The target is a Gp49 family protein from Roseibium, possibly a single domain of it.

Target sequence: MRANEGEVDQMIEREIFHHYPGSTVVGCVLVTGFGYQAHGFSIAGDPDGFDLERGMEIARRNARCRLNGLEAYCRLKEKVEIR

Starting nanobody, numbered sequentially along the chain: QVQLVESGGGPVEAGGSLRLSCAASGRTLDDYDLAWFRQAPGKEREFLSVLYWSSGRTSIADSVKGRFTMSRDPAKITVYLQMNGLKPEDTAVYYCAARKVVGVYYGYRPKGYDDWGQGTQVTVSS

Co-folded model of the target and the binder:
């Protein structure tokens, strides 16, 4: 269910990144225009391999995947519910 | 699982150049890191370079910075290691390795990589 990647991107209003001090953890929050916020994280498995840009790429991807999953769920639920 | 096949090794004179290739197959590489390692006789595998397939960005070990460069051809699903100014101490078996990255990534250690090629021999004569 990845044909509508552009629709998910249109929902995103802001991207927030944070590197947790003293760790290799980078977090990303994607804020939608309708109030929902999706998060994702990345971790370098070895401290010497830490790369902030790489961590941000992975964290964003994981947050975006969460939005894609929710979008697909909502579309399926709408088709099943009859009022 | 990604299948990796290295090529381009062989004998070369000191000061010469070689370009190694690693062709990947079996699955898409969207979330993969691909790396070059080498192993000289009697030594442990040494990290040389990593390429993050999602962005095309690379990182190079300090020991070969300025002499070795990693790149890719997305259409051929292939990564390359360009080696210049080769020295006899560069003699080793060169390996291509791959890792699918979900949330934890590794840059430098062989244990962080799940798929490995068979290796290609580079021999630098004095």
């Amino acid at each position: 269910m990845r044909a509508n990647e552009g629709e998910v991107d249109q929902m995103i209003e802001r991207e927030i990144f944070h590197h947790y001090p003293g760790s290799t953890v980078v977090g990303c929050v994607l804020v939608t225009g309708f109030g929902y916020q999706a998060h994702g994280f990345s971790i370098a498995g070895d401290p010497d391999g830490f790369d902030l840009e790489r961590g941000m790429e992975i964290a964003r991807r994981n947050a975006r995947c969460r939005l894609n999953g929710l979008e697909a769920y909502c579309r399926l639920k709408e088709k099943v519910e009859i009022r | 699982q990604v299948q990796l096949v290295e090529s381009g090794g062989g004998p070369v004179e000191a000061g010469g150049s070689l370009r190694l290739s690693c062709a990947a197959s079996g699955r898409t590489l969207d979330d993969y890191d691909l790396a070059w390692f080498r192993q000289a006789p009697g030594k442990e595998r040494e990290f040389l370079s990593v390429l993050y397939w999602s962005s095309g960005r690379t990182s190079i070990a300090d020991s070969v910075k300025g002499r070795f460069t990693m790149s890719r051809d997305p259409a051929k699903i292939t990564v390359y290691l360009q080696m210049n100014g080769l020295k006899p101490e560069d003699t080793a078996v060169y390996y291509c390795a791959a890792r699918k990255v979900v949330g934890v990534y590794y840059g430098y250690r062989p244990k962080g990589y799940d798929d490995w090629g068979q290796g290609t021999q580079v021999t630098v004569s004095s």

All structures and binding effects here are computational predictions that experiments have yet to test.

## Design 1: S59->R

The binder's S59 lies in CDR2, with no contacts to assign because the starting nanobody cannot be placed reliably on the target. With arginine there, predicted affinity is higher, and this design becomes the incumbent. R59 forms a salt bridge with target D51 and hydrogen-bonds to the backbone of target G49. A long, positive side chain probably gives CDR2 a foothold on this acidic patch.

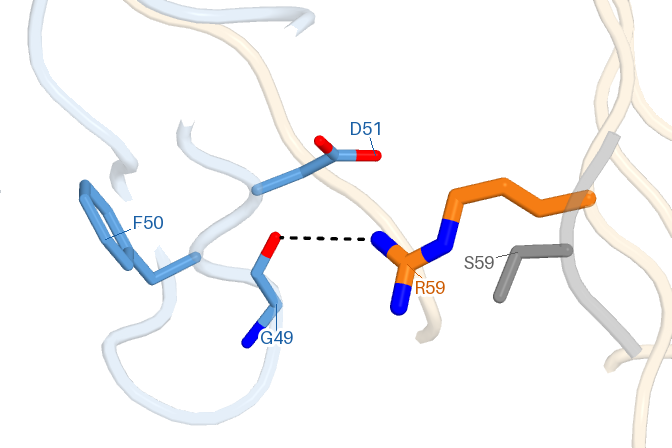
S59->R beside target G49, F50 and D51, with the old side chain gray, the new one orange and target residues blue. Dashes in these pictures mark polar contacts in a single prediction; the description keeps to bonds found in a majority of the models.

## Design 2: R57->S

Also in CDR2, the binder's R57 forms salt bridges with E53 and E57 on a target helix. Serine is expected to reduce affinity, so R57 stays. The model no longer settles on a pose, plausibly because a short, neutral side chain cannot bridge the two glutamates.

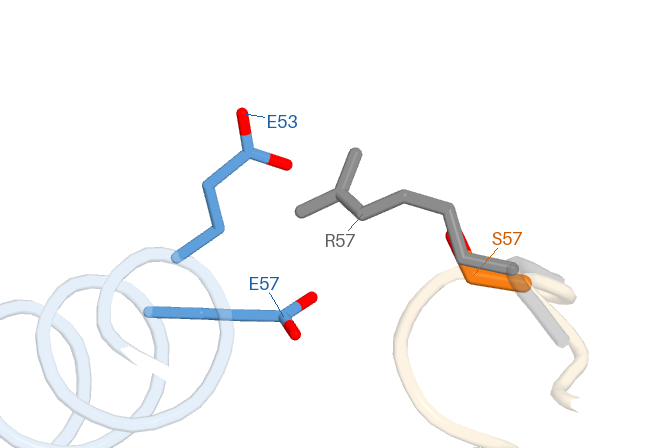
R57->S with target E53 and E57.

## Design 3: Y105->M

The binder's Y105, in CDR3, nestles among target I43, A44, R54, G55 and I58. It makes backbone-to-backbone hydrogen bonds with target I43 and G45, and also bonds to the backbone of target D51. Methionine scores far below the incumbent and leaves the placement uncertain. This pocket between strand and helix seems to need a rigid ring with a polar tip, and methionine offers neither.

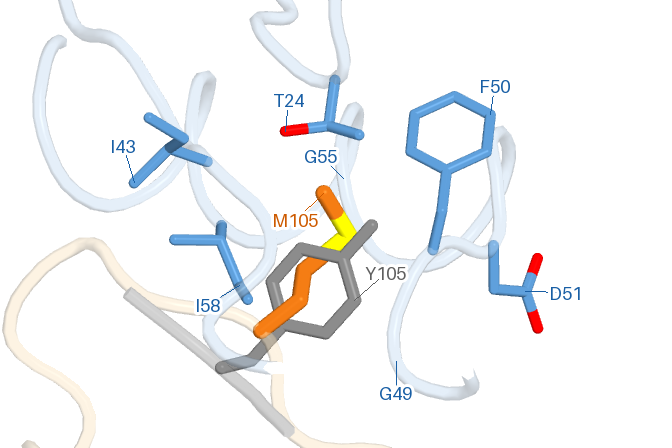
Y105->M among target residues including I43, D51, G55 and I58.

## Design 4: D31->F

In CDR1, the binder's D31 forms a salt bridge with target R61. Phenylalanine is expected to enhance affinity and is carried forward. Its ring rests against target R61 and C65, while a second salt bridge, from binder D30 to target R2, also disappears. In this pose, nonpolar contact apparently more than repays the lost charge pairs.

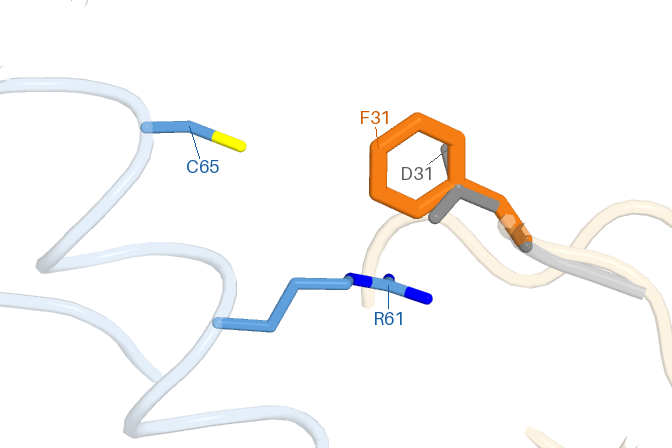
D31->F with target R61 and C65.

## Design 5: F31->Y, Y52->F and V102->F

The binder's F31 touches target R61 and C65, its Y52 in CDR2 leans on target R54, and its V102 in CDR3 bonds through the backbone to target R61 and N62. Together the changes lower predicted affinity, and none is kept. F52 and F102 retain their predecessors' contacts, but Y31 loses target C65, and binder R57 no longer packs against target E53. No single change can be blamed.

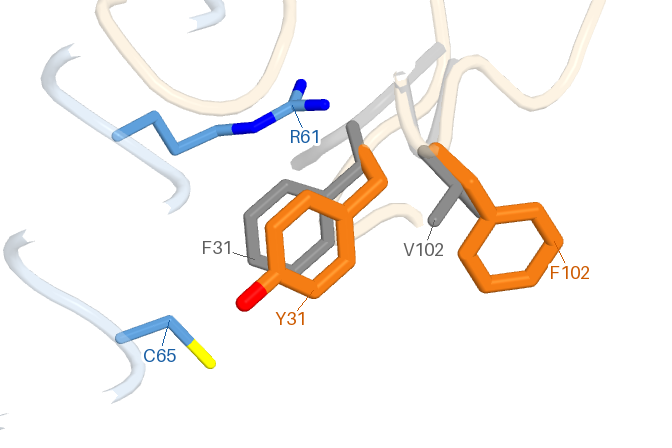
V102->F and F31->Y with target R61 and C65.

## Design 6: G103->L, Y106->F and Y108->S

All three positions are in CDR3. The binder's G103 pairs its backbone with target I43, Y106 touches target G45 and D46, and Y108 lies over target D48 and G49 with a backbone bond to D46. Predicted affinity is far lower, and the incumbent stands. No dependable pose emerges. Leucine may crowd the target strand, or serine may give up needed surface, but the effects cannot be separated.

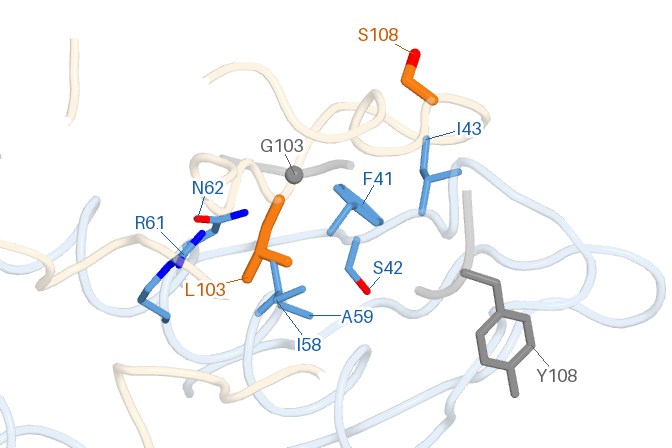
G103->L and Y108->S, laid onto the earlier design's pose, near target residues including F41, I43, I58 and N62.

## Design 7: Y106->R

The binder's Y106 covers G45 and D46 in a target loop. The arginine design scores below the incumbent. R106 touches only target D46 and forms no salt bridge, so the ring's broader contact seems to be lost without an electrostatic return. A new hydrogen bond from binder S55 to target E57 does not make up for it.

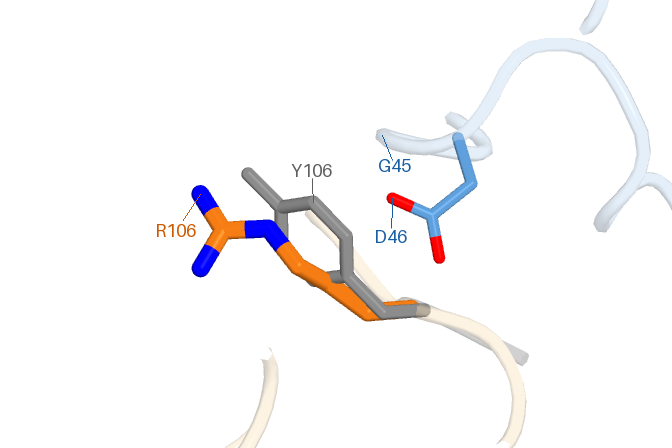
Y106->R with target G45 and D46.

## Design 8: R59->Y

The binder's R59 holds a salt bridge with target D51. Predicted affinity is lower with tyrosine, and arginine remains. Y59 finds no lasting contact with the target, which suggests that bulk cannot stand in for positive charge here.

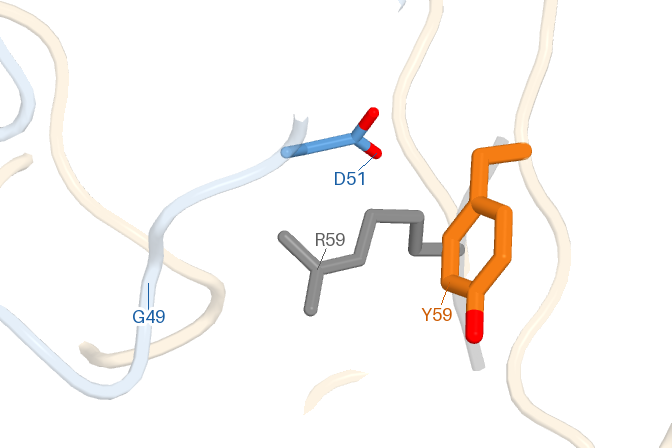
R59->Y with target G49 and D51.

## Design 9: Y108->K

The binder's Y108 rests on target D48 and G49 and bonds through its backbone to target D46. Lysine is expected to reduce affinity and is not kept. Despite the nearby aspartates, K108 makes no persistent contact. Positive charge alone appears insufficient, perhaps because lysine lacks a flat group to lay against this surface.

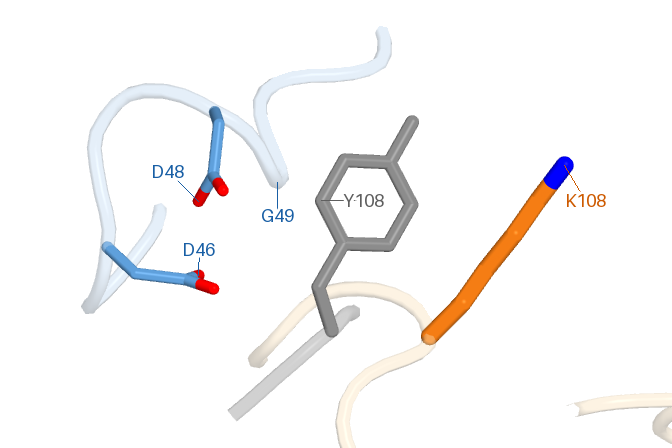
Y108->K with target D46, D48 and G49.

## Design 10: V102->D, V104->M and Y108->R

The binder's V102 bonds through its backbone to target R61 and N62, V104 only grazes target I43 and G45, and Y108 contacts target D46, D48 and G49. This combination scores far above the incumbent and replaces it.

D102 has just a glancing contact with target R61. M104 packs against target F41 and I43 and pairs its backbone with I43. R108 keeps the tyrosine's contacts and adds a hydrogen bond to the backbone of target D48.

The pose also moves, with CDR3 slipping by one residue. Binder G103 inherits the bonds to target R61 and N62, and binder Y106 takes over the pocket that Y105 filled. Binder F31 now reaches target R54 and I58, and binder Y52 packs against target D51. The new arrangement probably underlies the gain, though this design alone cannot divide the credit among the changes.

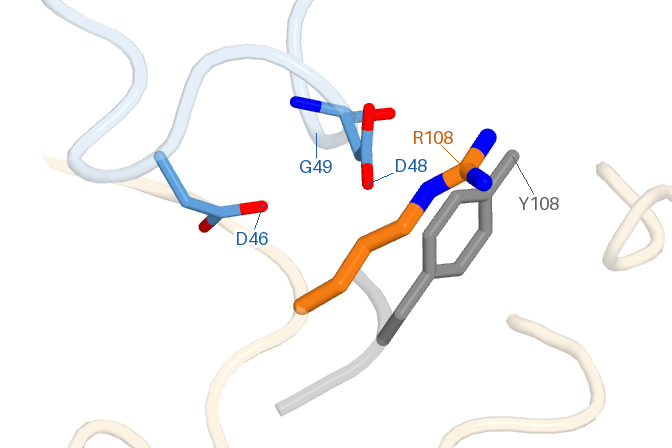
Y108->R with target D46, D48 and G49.

## Design 11: R108->Y

The binder's R108 contacts target D46, D48 and G49, including the bond to D48's backbone. Restoring tyrosine, with D102 and M104 still present, is expected to reduce affinity sharply, so R108 stays. That bond vanishes, binder G103 and Y105 resume their backbone pairing with target I43, and binder F31 leaves target R54 and I58. Arginine thus appears necessary for the shifted pose, perhaps because its flat guanidinium group can both pack and donate hydrogen bonds.

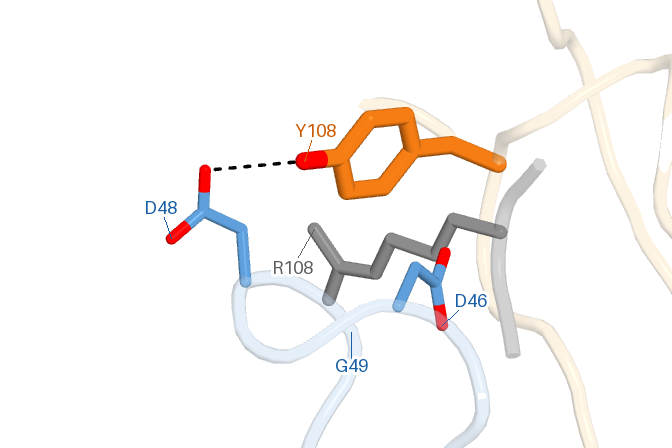
R108->Y with target D46, D48 and G49.

## Design 12: R59->K

The binder's R59 now forms salt bridges with both D51 and E53 of the target. Lysine leaves predicted affinity about the same, and the incumbent is retained. K59 touches target D51 without either bridge, but binder R57 picks up one to D51. The neighboring arginine may be compensating while the overall charge is preserved.

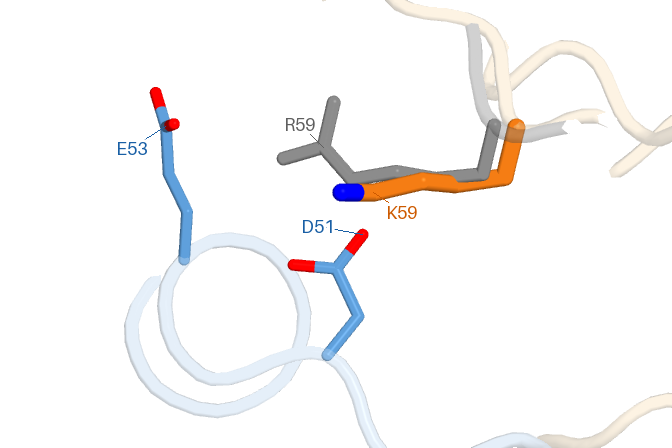
R59->K with target D51 and E53.

## Design 13: Y52->D

The binder's Y52 hydrogen-bonds to target D51 and packs against it and target R54. With aspartate, predicted affinity is much lower, so tyrosine stays. D52 gains a salt bridge with target R54 but sits close to the like-charged target E57. Binder F31 loses target R54 and I58, and binder S54 loses its hydrogen bond to target R54. Repulsion and lost ring packing likely outweigh the new charge pair.

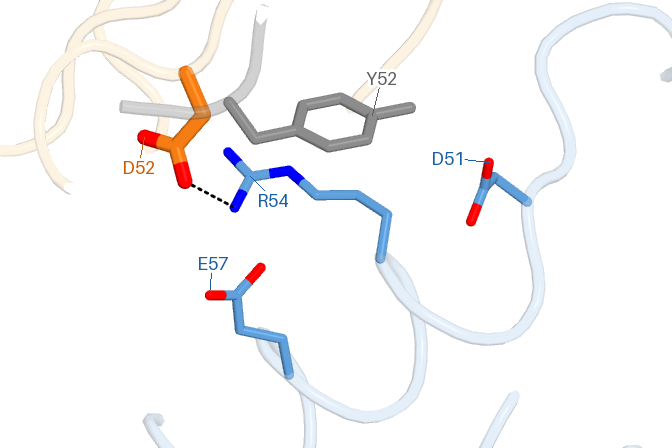
Y52->D with target D51, R54 and E57.

## Design 14: F31->D

The binder's F31 spreads over R54, E57, I58 and R61 on the target helix. Returning to aspartate scores about level with the incumbent, which keeps its place. D31 restores the salt bridge with target R61, and binder S54 gains a hydrogen bond to target E57. In the shifted pose, these polar contacts seem to be worth about as much as the ring's packing.

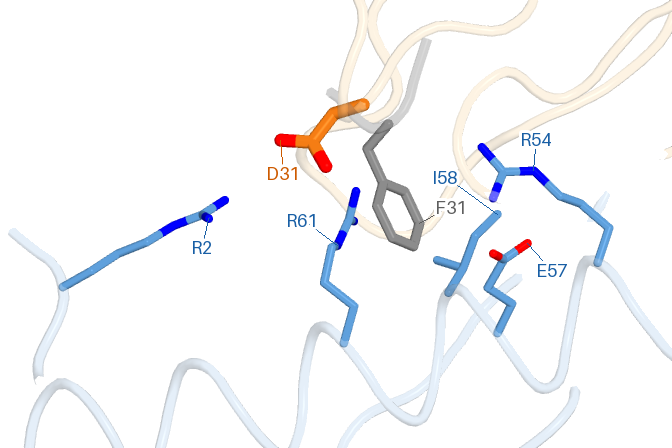
F31->D near target residues including R54, E57, I58 and R61.

## Design 15: Y106->R

The binder's Y106 now fills the pocket formed by target I43, A44, R54, G55 and I58, with hydrogen bonds to the backbones of target I43, G45 and D51. Arginine scores far below the incumbent and yields no reliable pose. The change probably costs more than in design 7 because it now removes the central anchor and brings a positive charge toward target R54.

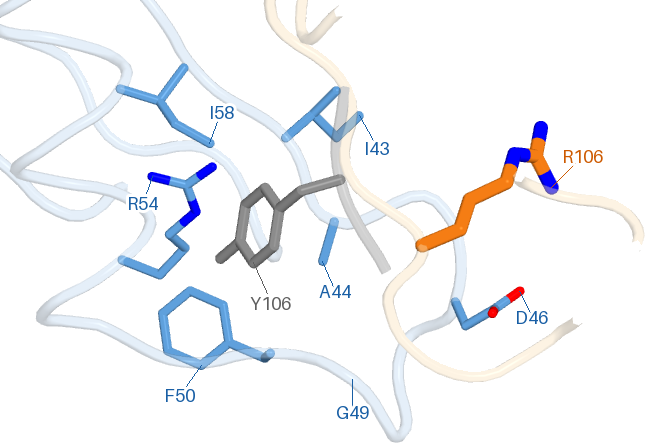
Y106->R among target residues including I43, A44, R54 and I58.

## Design 16: Y106->F

This change removes only the hydroxyl from the binder's Y106, which occupies the pocket and bonds to the backbone of target D51. Predicted affinity is far lower, and tyrosine is retained. F106 ends up outside the pocket against target G45 and D46, binder G103 pairs with target I43 again, and binder F31 loses target R54 and I58. The hydroxyl's bond likely holds the ring in place, and the shifted loop with it.

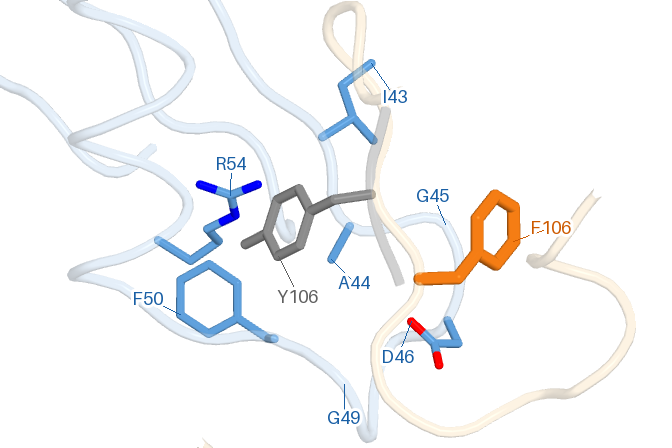
Y106->F near target residues including I43, G45, D46 and R54.

## Design 17: F31->Y

Here a hydroxyl is added to the binder's F31, which touches target R54, E57, I58 and R61. Predicted affinity is essentially unchanged, and F31 stays. Y31 contacts only target R61, while binder S54 again bonds to target E57. As with aspartate, the wider packing appears dispensable in this pose.

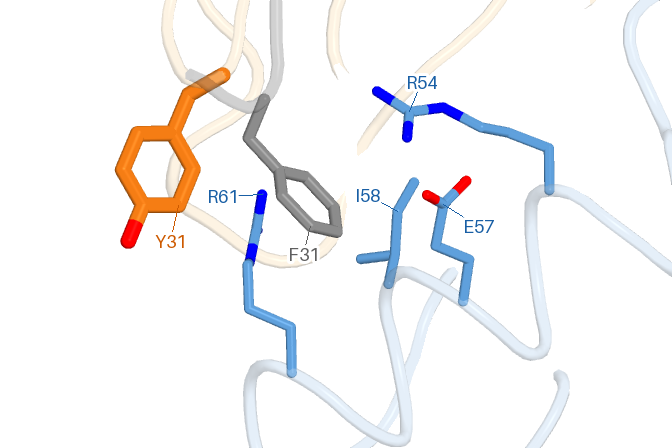
F31->Y with target R54, E57, I58 and R61.

## What the predictions favor

Design 10 is the best overall, carrying D31->F, S59->R, V102->D, V104->M and Y108->R. Its interface is modelled with confidence, and its predicted affinity is far higher than that of the starting nanobody.

Final sequence: QVQLVESGGGPVEAGGSLRLSCAASGRTLDFYDLAWFRQAPGKEREFLSVLYWSSGRTRIADSVKGRFTMSRDPAKITVYLQMNGLKPEDTAVYYCAARKVDGMYYGRRPKGYDDWGQGTQVTVSS

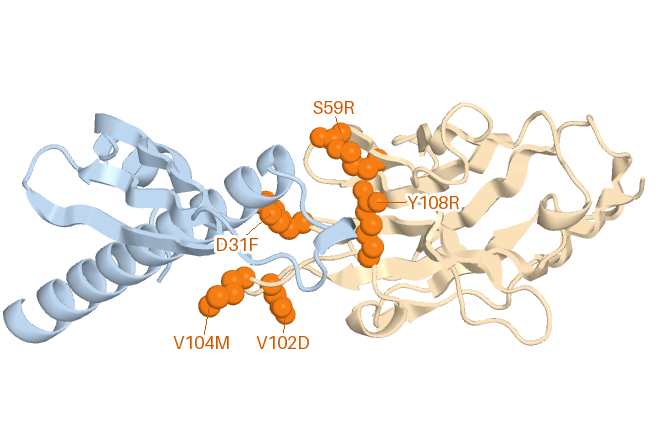
The final complex, with the target pale blue, the binder pale orange and side chains that differ from the start as orange spheres.

Above all, the predictions favor a tyrosine in the pocket between target I43 and the helix bearing R54, G55 and I58, reaching the backbone of target D51. Binder position 106 supplies it, and neither phenylalanine nor arginine substitutes. Binder R108 supports this arrangement at target D46, D48 and G49, where tyrosine scores far below it. Binder M104 pairs with the target strand and covers F41 and I43, although its contribution, like that of D102, is not isolated.

Facing the target's acidic D51, E53 and E57, the models prefer positive side chains on CDR2: arginine at 57 and arginine or lysine at 59. Binder position 52 is best left as tyrosine, while position 31 accepts phenylalanine, tyrosine or aspartate in the final pose. The predictions argue against an acid at 52, neutral replacements for the CDR2 arginines, and any change that deprives the pocket tyrosine of its ring or hydroxyl.